# Designing a minibinder against a Mucilaginibacter TonB C-terminal domain protein

The surface covered by the binder combined a helix bearing aromatic and charged side chains, an exposed strand available for backbone pairing, and a hydrophobic stretch near the N-terminus. It belonged to a TonB C-terminal domain-containing protein from Mucilaginibacter, and the binder was an 82-residue miniprotein.

Target sequence: MKKLLFIAICLFFFNKVEAQITDTAKVDTQKFVRVEQPPQVIGGESKLFFYLKKNLKYPKSAKENNIQGTVRVTFVVERDGRLSDIKVKKSLSEDTDAEAIRLMSDPKAPKWIPGMEGGKPVRVQYSIPVYFRLDN

Starting binder: DELEEALNELIEDLEDEGVEVDAEQDDDDEDIYNAILKYKGRTYYAFIYLNKDTGTAELEIIARAGDIKKWYNYDGTPYKVQ

Here is the predicted structure of the unmutated complex.
């Protein structure tokens, strides 16, 4: 009895995450040249998503208007691991877009190890989702 | 102690349903656990919140692994979005 309710709750949360993953315009990753060592978030991909969720400040207007969804952000991981050219690829709203940029620009954001090719660091462009959800 | 039991019960319930759970206490908030969940071939990132007032643990799934899209240029120029 209690386990059936638990299963339903878990499926609801999994489905809610899946439903908020909108179909982004297909990114043609087949045009990329494979690097020997791709850039990496120090502490792993999980650290990036934990940072984003913990530090996201839901804009008041977006909250009041029940604006939910995904902002897709692109940026370049530079040869020294810094992020540059941080911009919105897929918009949700003006104020959620600004918050997504702030999150990626914040000094508290996770650091990166640059990509490597032929023993040398290379510049790599990434795209990430920033989720805006109002669920409690 | 009550909170530890609530956390362990939640993890056991997840594991009983076929979810692999790897959780560790958040560096800054002792009442939050950062969790990595594996379920039906997919990996999810989650928080587990401990509520001292009710003695309960609550799961929030925050992302799916692999949602980062990767575009590479190794000639020193960024990939242009089409």
């Amino acid at each position: 009895m209690k386990k059936l309710l638990f299963i339903a709750i878990c499926l609801f949360f999994f489905n809610k995450v899946e439903a908020q993953i909108t179909d982004t315009a297909k990114v043609d990753t087949q045009k990329f040249v494979r690097v020997e060592q791709p850039p990496q978030v120090i502490g792993g991909e999980s650290k990036l998503f934990f940072y984003l969720k913990k530090n996201l400040k839901y804009p008041k207007s977006a909250k009041e208007n029940n604006i939910q969804g995904t902002v897709r952000v692109t940026f370049v991981v530079e040869r020294d691991g810094r992020l540059s050219d941080i911009k919105v690829k897929k918009s949700l709203s003006e104020d959620t877009d600004a918050e997504a940029i702030r999150l990626m620009s914040d000094p508290k954001a996770p650091k990166w190890i640059p990509g490597m090719e032929g023993g040398k660091p290379v510049r790599v462009q990434y795209s990430i989702p920033v989720y805006f959800r109002l669920d409690n | 102690d009550e909170l530890e039991e609530a956390l362990n019960e939640l993890i056991e319930d997840l594991e009983d349903e076929g979810v692999e759970v790897d959780a560790e206490q958040d560096d800054d908030d002792e009442d939050i656990y950062n969790a990595i969940l594996k379920y039906k071939g997919r990996t999810y990132y989650a928080f587990i919140y401990l509520n001292k007032d009710t003695g309960t643990a609550e799961l929030e799934i925050i992302a799916r692994a692999g949602d980062i899209k990767k575009w590479y240029n190794y000639d020193g120029t960024p990939y242009k979005v089409q």

The starting binder's third and fourth strands lay against the target helix around Phe49, Phe50 and Lys53, while its fifth strand paired with target Gln125 and Ser127. All structures and outcomes here were computed by structure prediction, and none was measured. Each round altered the best design so far, the incumbent, and was judged against it.

## Round 1: Asp16Thr and Ala65Pro

Asp16Thr with Ala65Pro gave a predicted loss. Binder Asp16, in the first helix, had formed a salt bridge with target Lys3, while loop residue Ala65 only grazed target Glu45. The variant could not be placed reliably. Losing the charge or stiffening the loop may have been responsible.

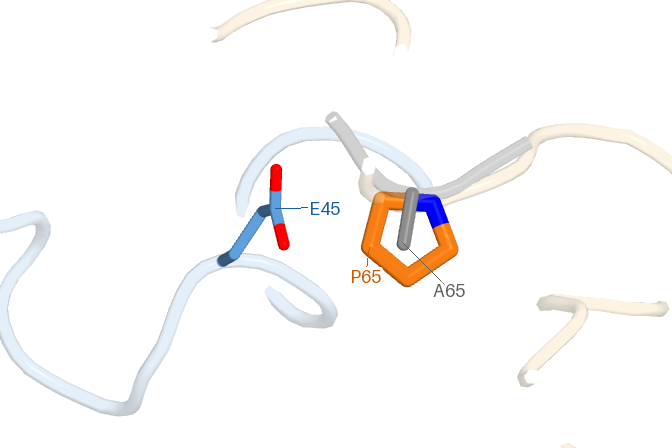
Ala65Pro near target Glu45, with the old side chain gray, the new one orange and target residues blue. Only one of the repeated predictions is pictured each time, with dashes for its possible hydrogen bonds; the text goes by what most predictions agree on, which may be fewer bonds.

## Round 2: Lys69Ser, Asp75Leu and Gly76Ser

Lys69Ser, Asp75Leu and Gly76Ser made a poorer predicted binder, with no dependable pose. Binder Lys69 had paired with target Ser127 through its backbone, which serine could also do. In the following loop, Asp75 had brushed target Arg79 and Gly76 had no lasting partner, so the contacts explained little.

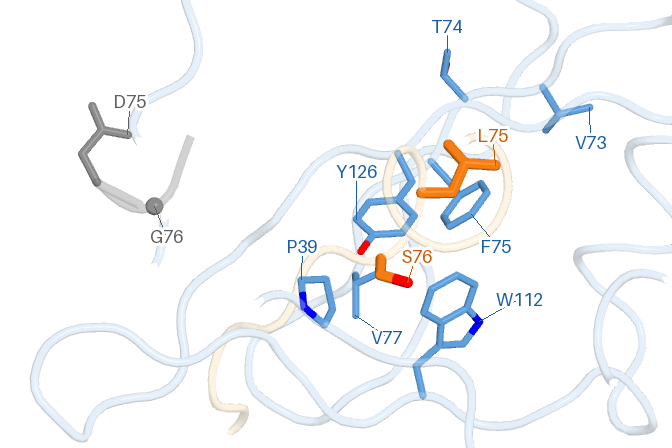
Asp75Leu and Gly76Ser overlaid on the earlier pose, with target Phe75, Trp112 and Tyr126.

## Round 3: Trp71Glu and Thr77Ser

Trp71Glu and Thr77Ser brought a predicted gain and were carried forward. On the binder's fifth strand, Trp71 had rested against target Val27, Phe32, Thr74, Lys89 and Ser127. Glutamate kept the backbone bond to target Gln125 and formed a salt bridge with Lys89, suggesting that an acid suited this spot. Binder Ser77 newly skimmed target Val122.

Elsewhere, binder Glu60 and Asp75 gained salt bridges to target Arg133 and Arg79 respectively, while binder Arg42 and Arg64 lost theirs to target Glu18. Neither substitution could be credited alone.

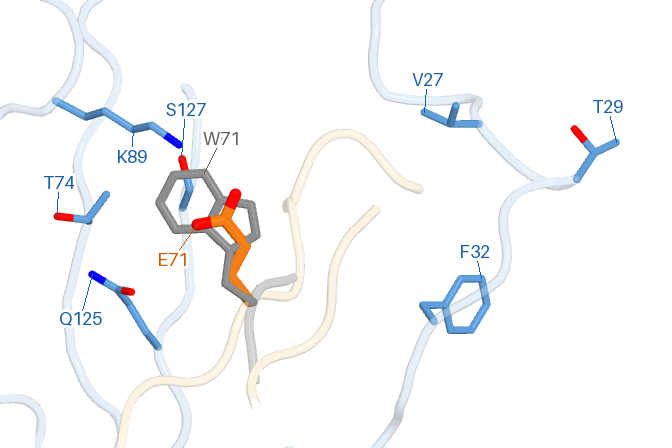
Trp71Glu among target Phe32, Thr74, Lys89, Gln125 and Ser127.

## Round 4: Asp13Ile, Tyr45Met and Ile68Met

A large predicted loss followed Asp13Ile, Tyr45Met and Ile68Met. Binder Tyr45, on the third strand, had hydrogen-bonded to target Glu45 and lain against Ser46, Phe49 and Phe50. Loop residue Ile68 had contacted target Phe49, Tyr126 and Ile128, whereas Asp13 hardly met the target. No reliable pose emerged, perhaps because flexible methionines replaced two shape-defining side chains.

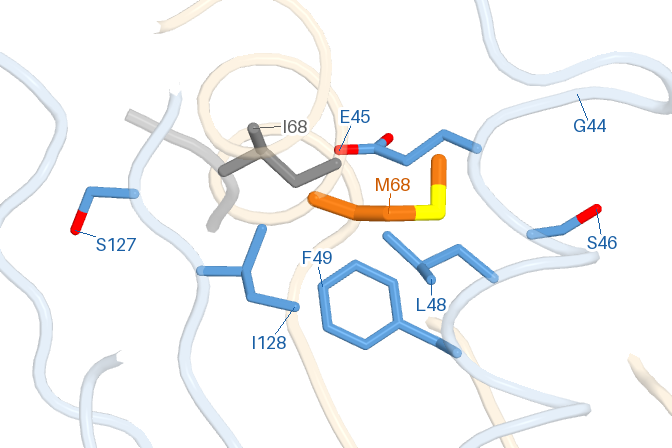
Ile68Met overlaid on the earlier pose, with target Leu48, Phe49 and Ile128.

## Round 5: Ile62Leu

Ile62Leu alone made a far poorer predicted binder. On the fourth strand, binder Ile62 had nestled against target Phe49, Phe50 and Lys53. Leucine is equally large and hydrophobic but branches farther out, and the old contacts did not explain why the pose became uncertain.

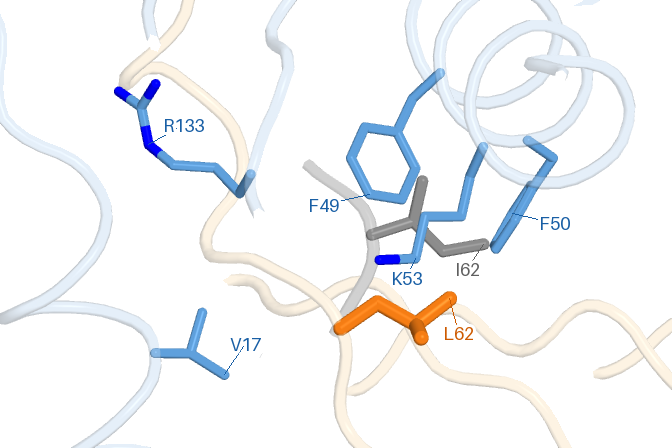
Ile62Leu beside target Phe49, Phe50 and Lys53.

## Round 6: Asp67Glu, Lys70Arg and Tyr72Phe

Asp67Glu, Lys70Arg and Tyr72Phe produced a large predicted loss and no trustworthy pose. Binder Asp67, in the loop before the fifth strand, had touched target Phe49 and Pro129 and hydrogen-bonded to Tyr131. Binder Lys70 had leaned on target Tyr126, and Tyr72 made only glancing contacts. Lengthening the acid may have spoiled its hydrogen-bond geometry.

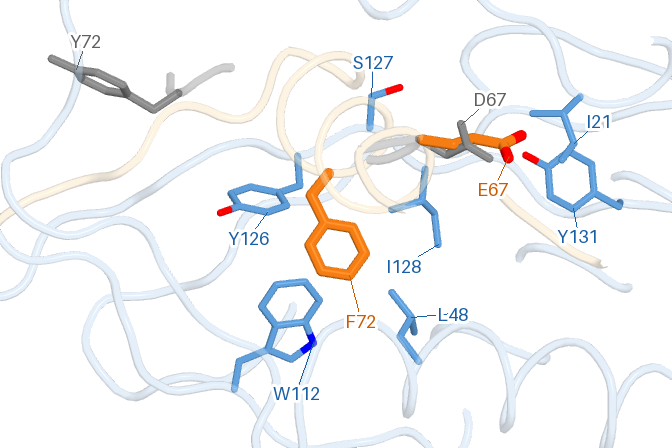
Tyr72Phe and Asp67Glu overlaid on the earlier pose, with target Tyr126, Ile128 and Tyr131.

## Round 7: Asp26Ala, Glu60Leu and Glu71Gln

With Asp26Ala, Glu60Leu and Glu71Gln, the design was a much poorer predicted binder. All three acids had made salt bridges: Asp26 to target Lys54, Glu60 to target Lys53 and Arg133, and Glu71 to target Lys89. The variant had no convincing placement, consistent with a need for negative charge opposite these basic residues.

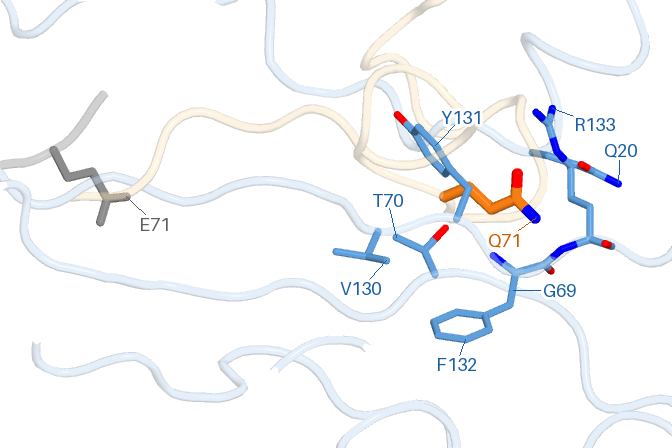
Glu71Gln overlaid on the earlier pose, with target Val130, Tyr131 and Arg133.

## Round 8: Ile68Leu

Ile68Leu yielded a large predicted gain and entered the incumbent. Like isoleucine, this loop leucine contacted target Phe49, Tyr126 and Ile128, but it exchanged contact with Glu45 for Leu48 and Trp112. Moving the branch outward apparently let it reach farther into the hydrophobic pocket between the target's helix and strand.

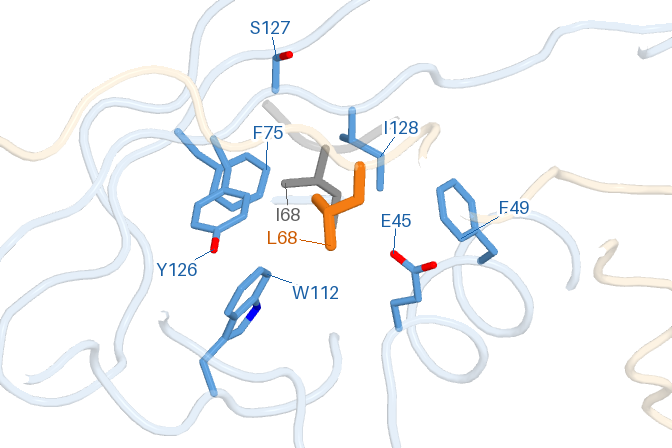
Ile68Leu among target Phe49, Trp112, Tyr126 and Ile128.

## Round 9: Lys40Glu, Ile62Leu and Tyr74Arg

Lys40Glu, Ile62Leu and Tyr74Arg led to a large predicted loss. Binder loop residue Tyr74 had lain on target Val76, Arg123 and Gln125, hydrogen-bonding to the latter two. The binder now sat differently, with Arg74 against target Asp23 but close to the like charges of Arg72 and Lys90. Binder position 62 traded target Phe50 for Phe49, and position 40 still had no regular partner. Losing the tyrosine may have unseated the binder.

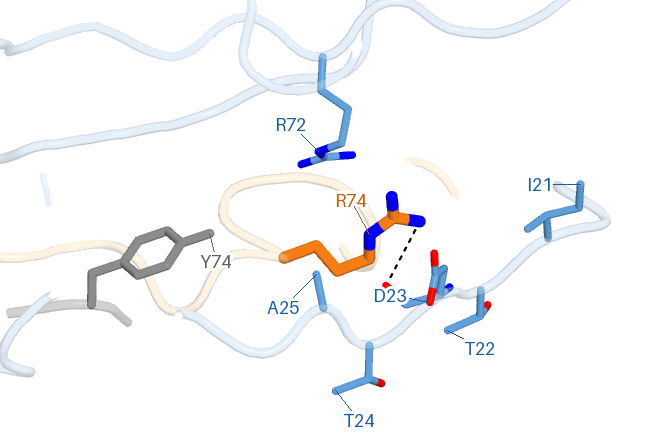
Tyr74Arg with the old binder overlaid on the new pose, near target Asp23 and Arg72.

## Round 10: Tyr45Arg and Tyr49Gly

Tyr45Arg with Tyr49Gly was a far poorer predicted binder whose position was uncertain. Binder Tyr45 had covered target Glu45, Ser46, Phe49 and Phe50, while Tyr49 just reached target Lys53. Arginine could in principle pair with Glu45, but losing the ring, or weakening the third strand with glycine, may have mattered more.

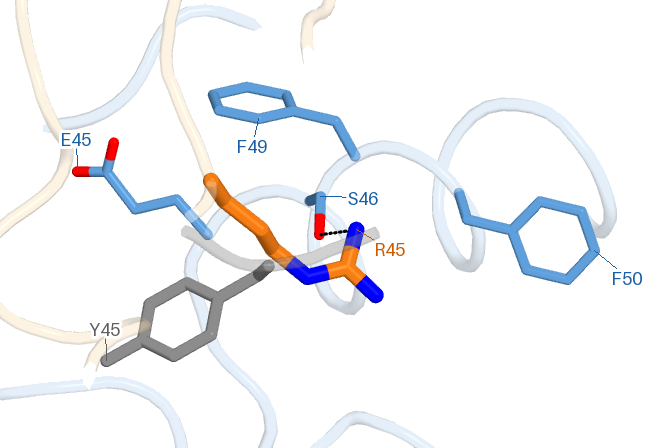
Tyr45Arg beside target Glu45, Ser46, Phe49 and Phe50.

## Round 11: Ile62Leu

Ile62Leu, now alone on the Leu68 background, again gave a large predicted loss. Binder Ile62 had rested on target Phe50 and Lys53, and the leucine variant offered no reliable pose from which to read a cause.

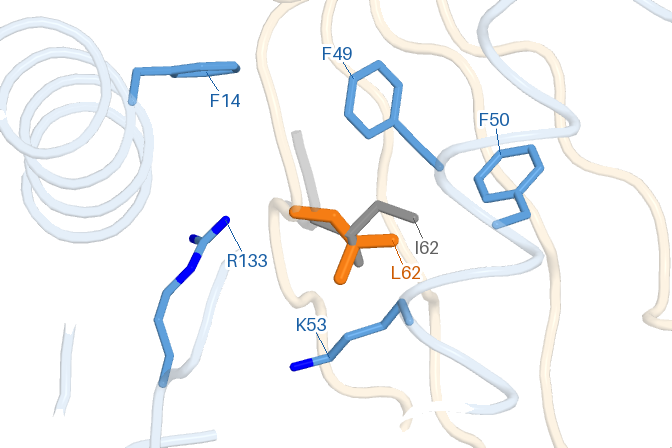
Ile62Leu near target Phe49, Phe50, Lys53 and Arg133.

## Round 12: Asp67Leu, Leu68Val and Lys70Ala

The outcome of Asp67Leu, Leu68Val and Lys70Ala was a large predicted loss. The pose shifted, and binder Leu67 touched target Tyr131 without aspartate's hydrogen bond. The shorter Val68 no longer reached target Leu48 or Trp112. Ala70 retained target Tyr126 but lost Val124 and lysine's salt bridge to target Glu36. Each change plausibly contributed.

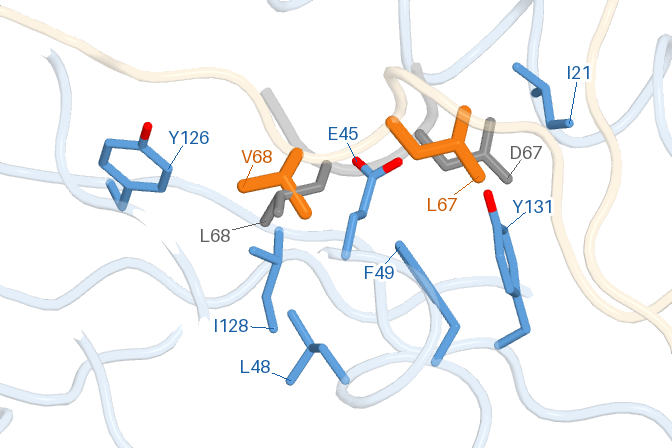
Leu68Val and Asp67Leu with target Leu48, Phe49, Tyr126 and Tyr131.

## Round 13: Glu4Leu, Ile62Leu and Ala65Glu

Glu4Leu, Ile62Leu and Ala65Glu made a better predicted binder, which became the incumbent. Helix position 4 still had no consistent target contact, Leu62 met target Phe50 and Lys53 as isoleucine had, and position 65 still grazed target Glu45. Binder Asp26 added packing against target Lys54, while Tyr45 lost touch with target Phe50. These small differences did not explain the gain. Since Ile62Leu alone had lost twice, its effect seemed to depend on the accompanying substitutions.

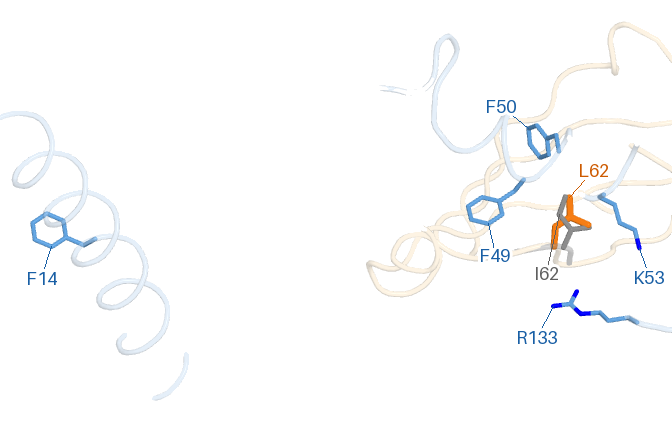
Ile62Leu next to target Phe49, Phe50 and Lys53.

## Round 14: Asp67Lys and Tyr74Leu

Asp67Lys and Tyr74Leu resulted in a large predicted loss, without a credible pose. Binder Asp67 had hydrogen-bonded to target Tyr131 and, through the backbone, Arg72. Tyr74 had spread across target Val76, Arg123, Val124 and Gln125. A positive charge near target Arg72 may have been unfavorable, as may the loss of the broad ring.

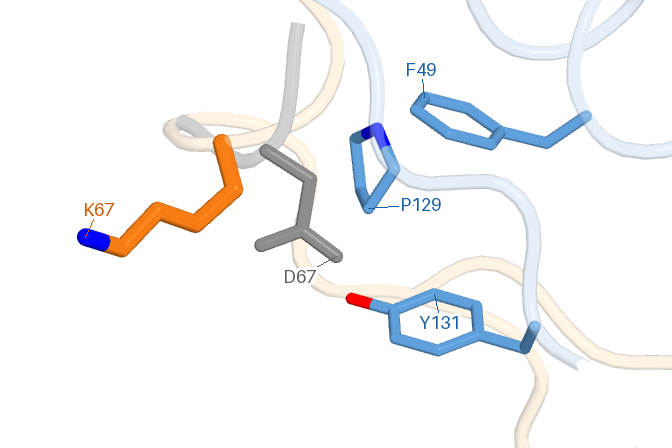
Asp67Lys overlaid on the earlier pose, with target Phe49, Pro129 and Tyr131.

## Round 15: Phe47Ile, Lys70Ile and Glu71Trp

Phe47Ile, Lys70Ile and Glu71Trp left a much poorer predicted binder that could not be docked with confidence. Binder Phe47 had covered target Phe50, Lys53 and Lys54 from the third strand. Lys70 and Glu71 had formed salt bridges with target Glu36 and Lys89 respectively. Removing both charges along with the phenyl ring probably cost more than hydrophobic replacements could repay.

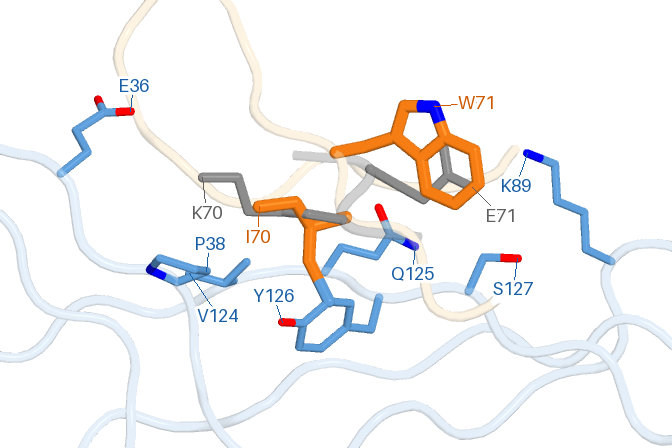
Glu71Trp and Lys70Ile near target Glu36, Lys89 and Tyr126.

## Round 16: Gly66Asn, Asp67Glu and Glu71Trp

Gly66Asn, Asp67Glu and Glu71Trp caused a large predicted loss and left the pose unresolved. Binder Gly66 had scarcely touched target Glu45, but its flexibility may have helped the loop position Asp67 at target Tyr131. Tryptophan also could not reproduce Glu71's salt bridge to target Lys89. The individual effects were inseparable.

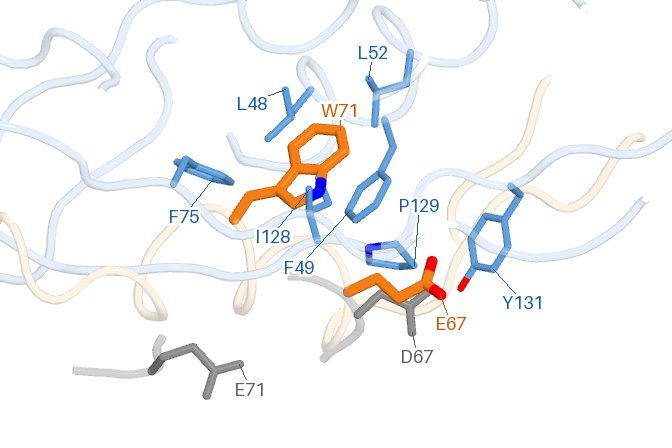
Glu71Trp and Asp67Glu overlaid on the earlier pose, with target Phe49, Pro129 and Tyr131.

## What the predictions favored

The best design came from round 13 and carried Glu4Leu, Ile62Leu, Ala65Glu, Ile68Leu, Trp71Glu and Thr77Ser. It was a far better predicted binder than the start, with a confidently modelled interface.

Final binder: DELLEALNELIEDLEDEGVEVDAEQDDDDEDIYNAILKYKGRTYYAFIYLNKDTGTAELEILAREGDLKKEYNYDGSPYKVQ

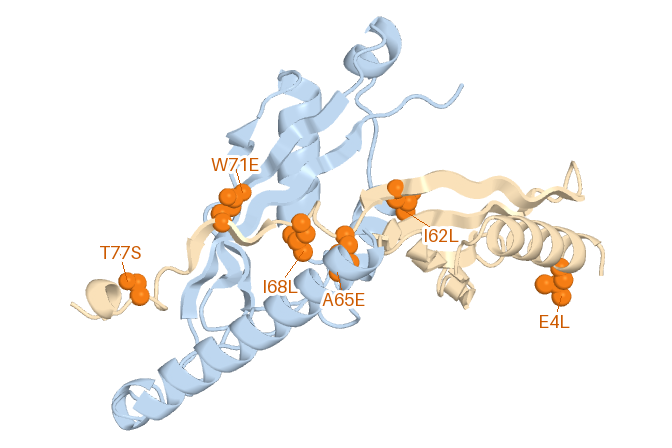
The final complex, with the target pale blue, the binder pale orange and side chains differing from the start as orange spheres.

The clearest preference was for leucine at binder position 68, in the pocket of target Leu48, Phe49, Trp112, Tyr126 and Ile128. Other evidence came mostly from combined substitutions. It favored aromatic rings at binder positions 45 and 47 against the target helix, and tyrosine at 74 by target Arg123 and Gln125. Position 62 took a branched hydrophobic residue, though leucine was favored only alongside Leu4 and Glu65.

Around this core, the predictions favored backbone pairing along the binder's fifth strand, a short aspartate at 67 for target Tyr131, and matched charges: binder acids at 26, 60 and 71 facing target Lys54, Lys53 and Lys89, and binder Lys70 facing target Glu36. They argued against removing those charges, replacing the interface rings, shortening Leu68, or assuming that a conservative substitution would be harmless.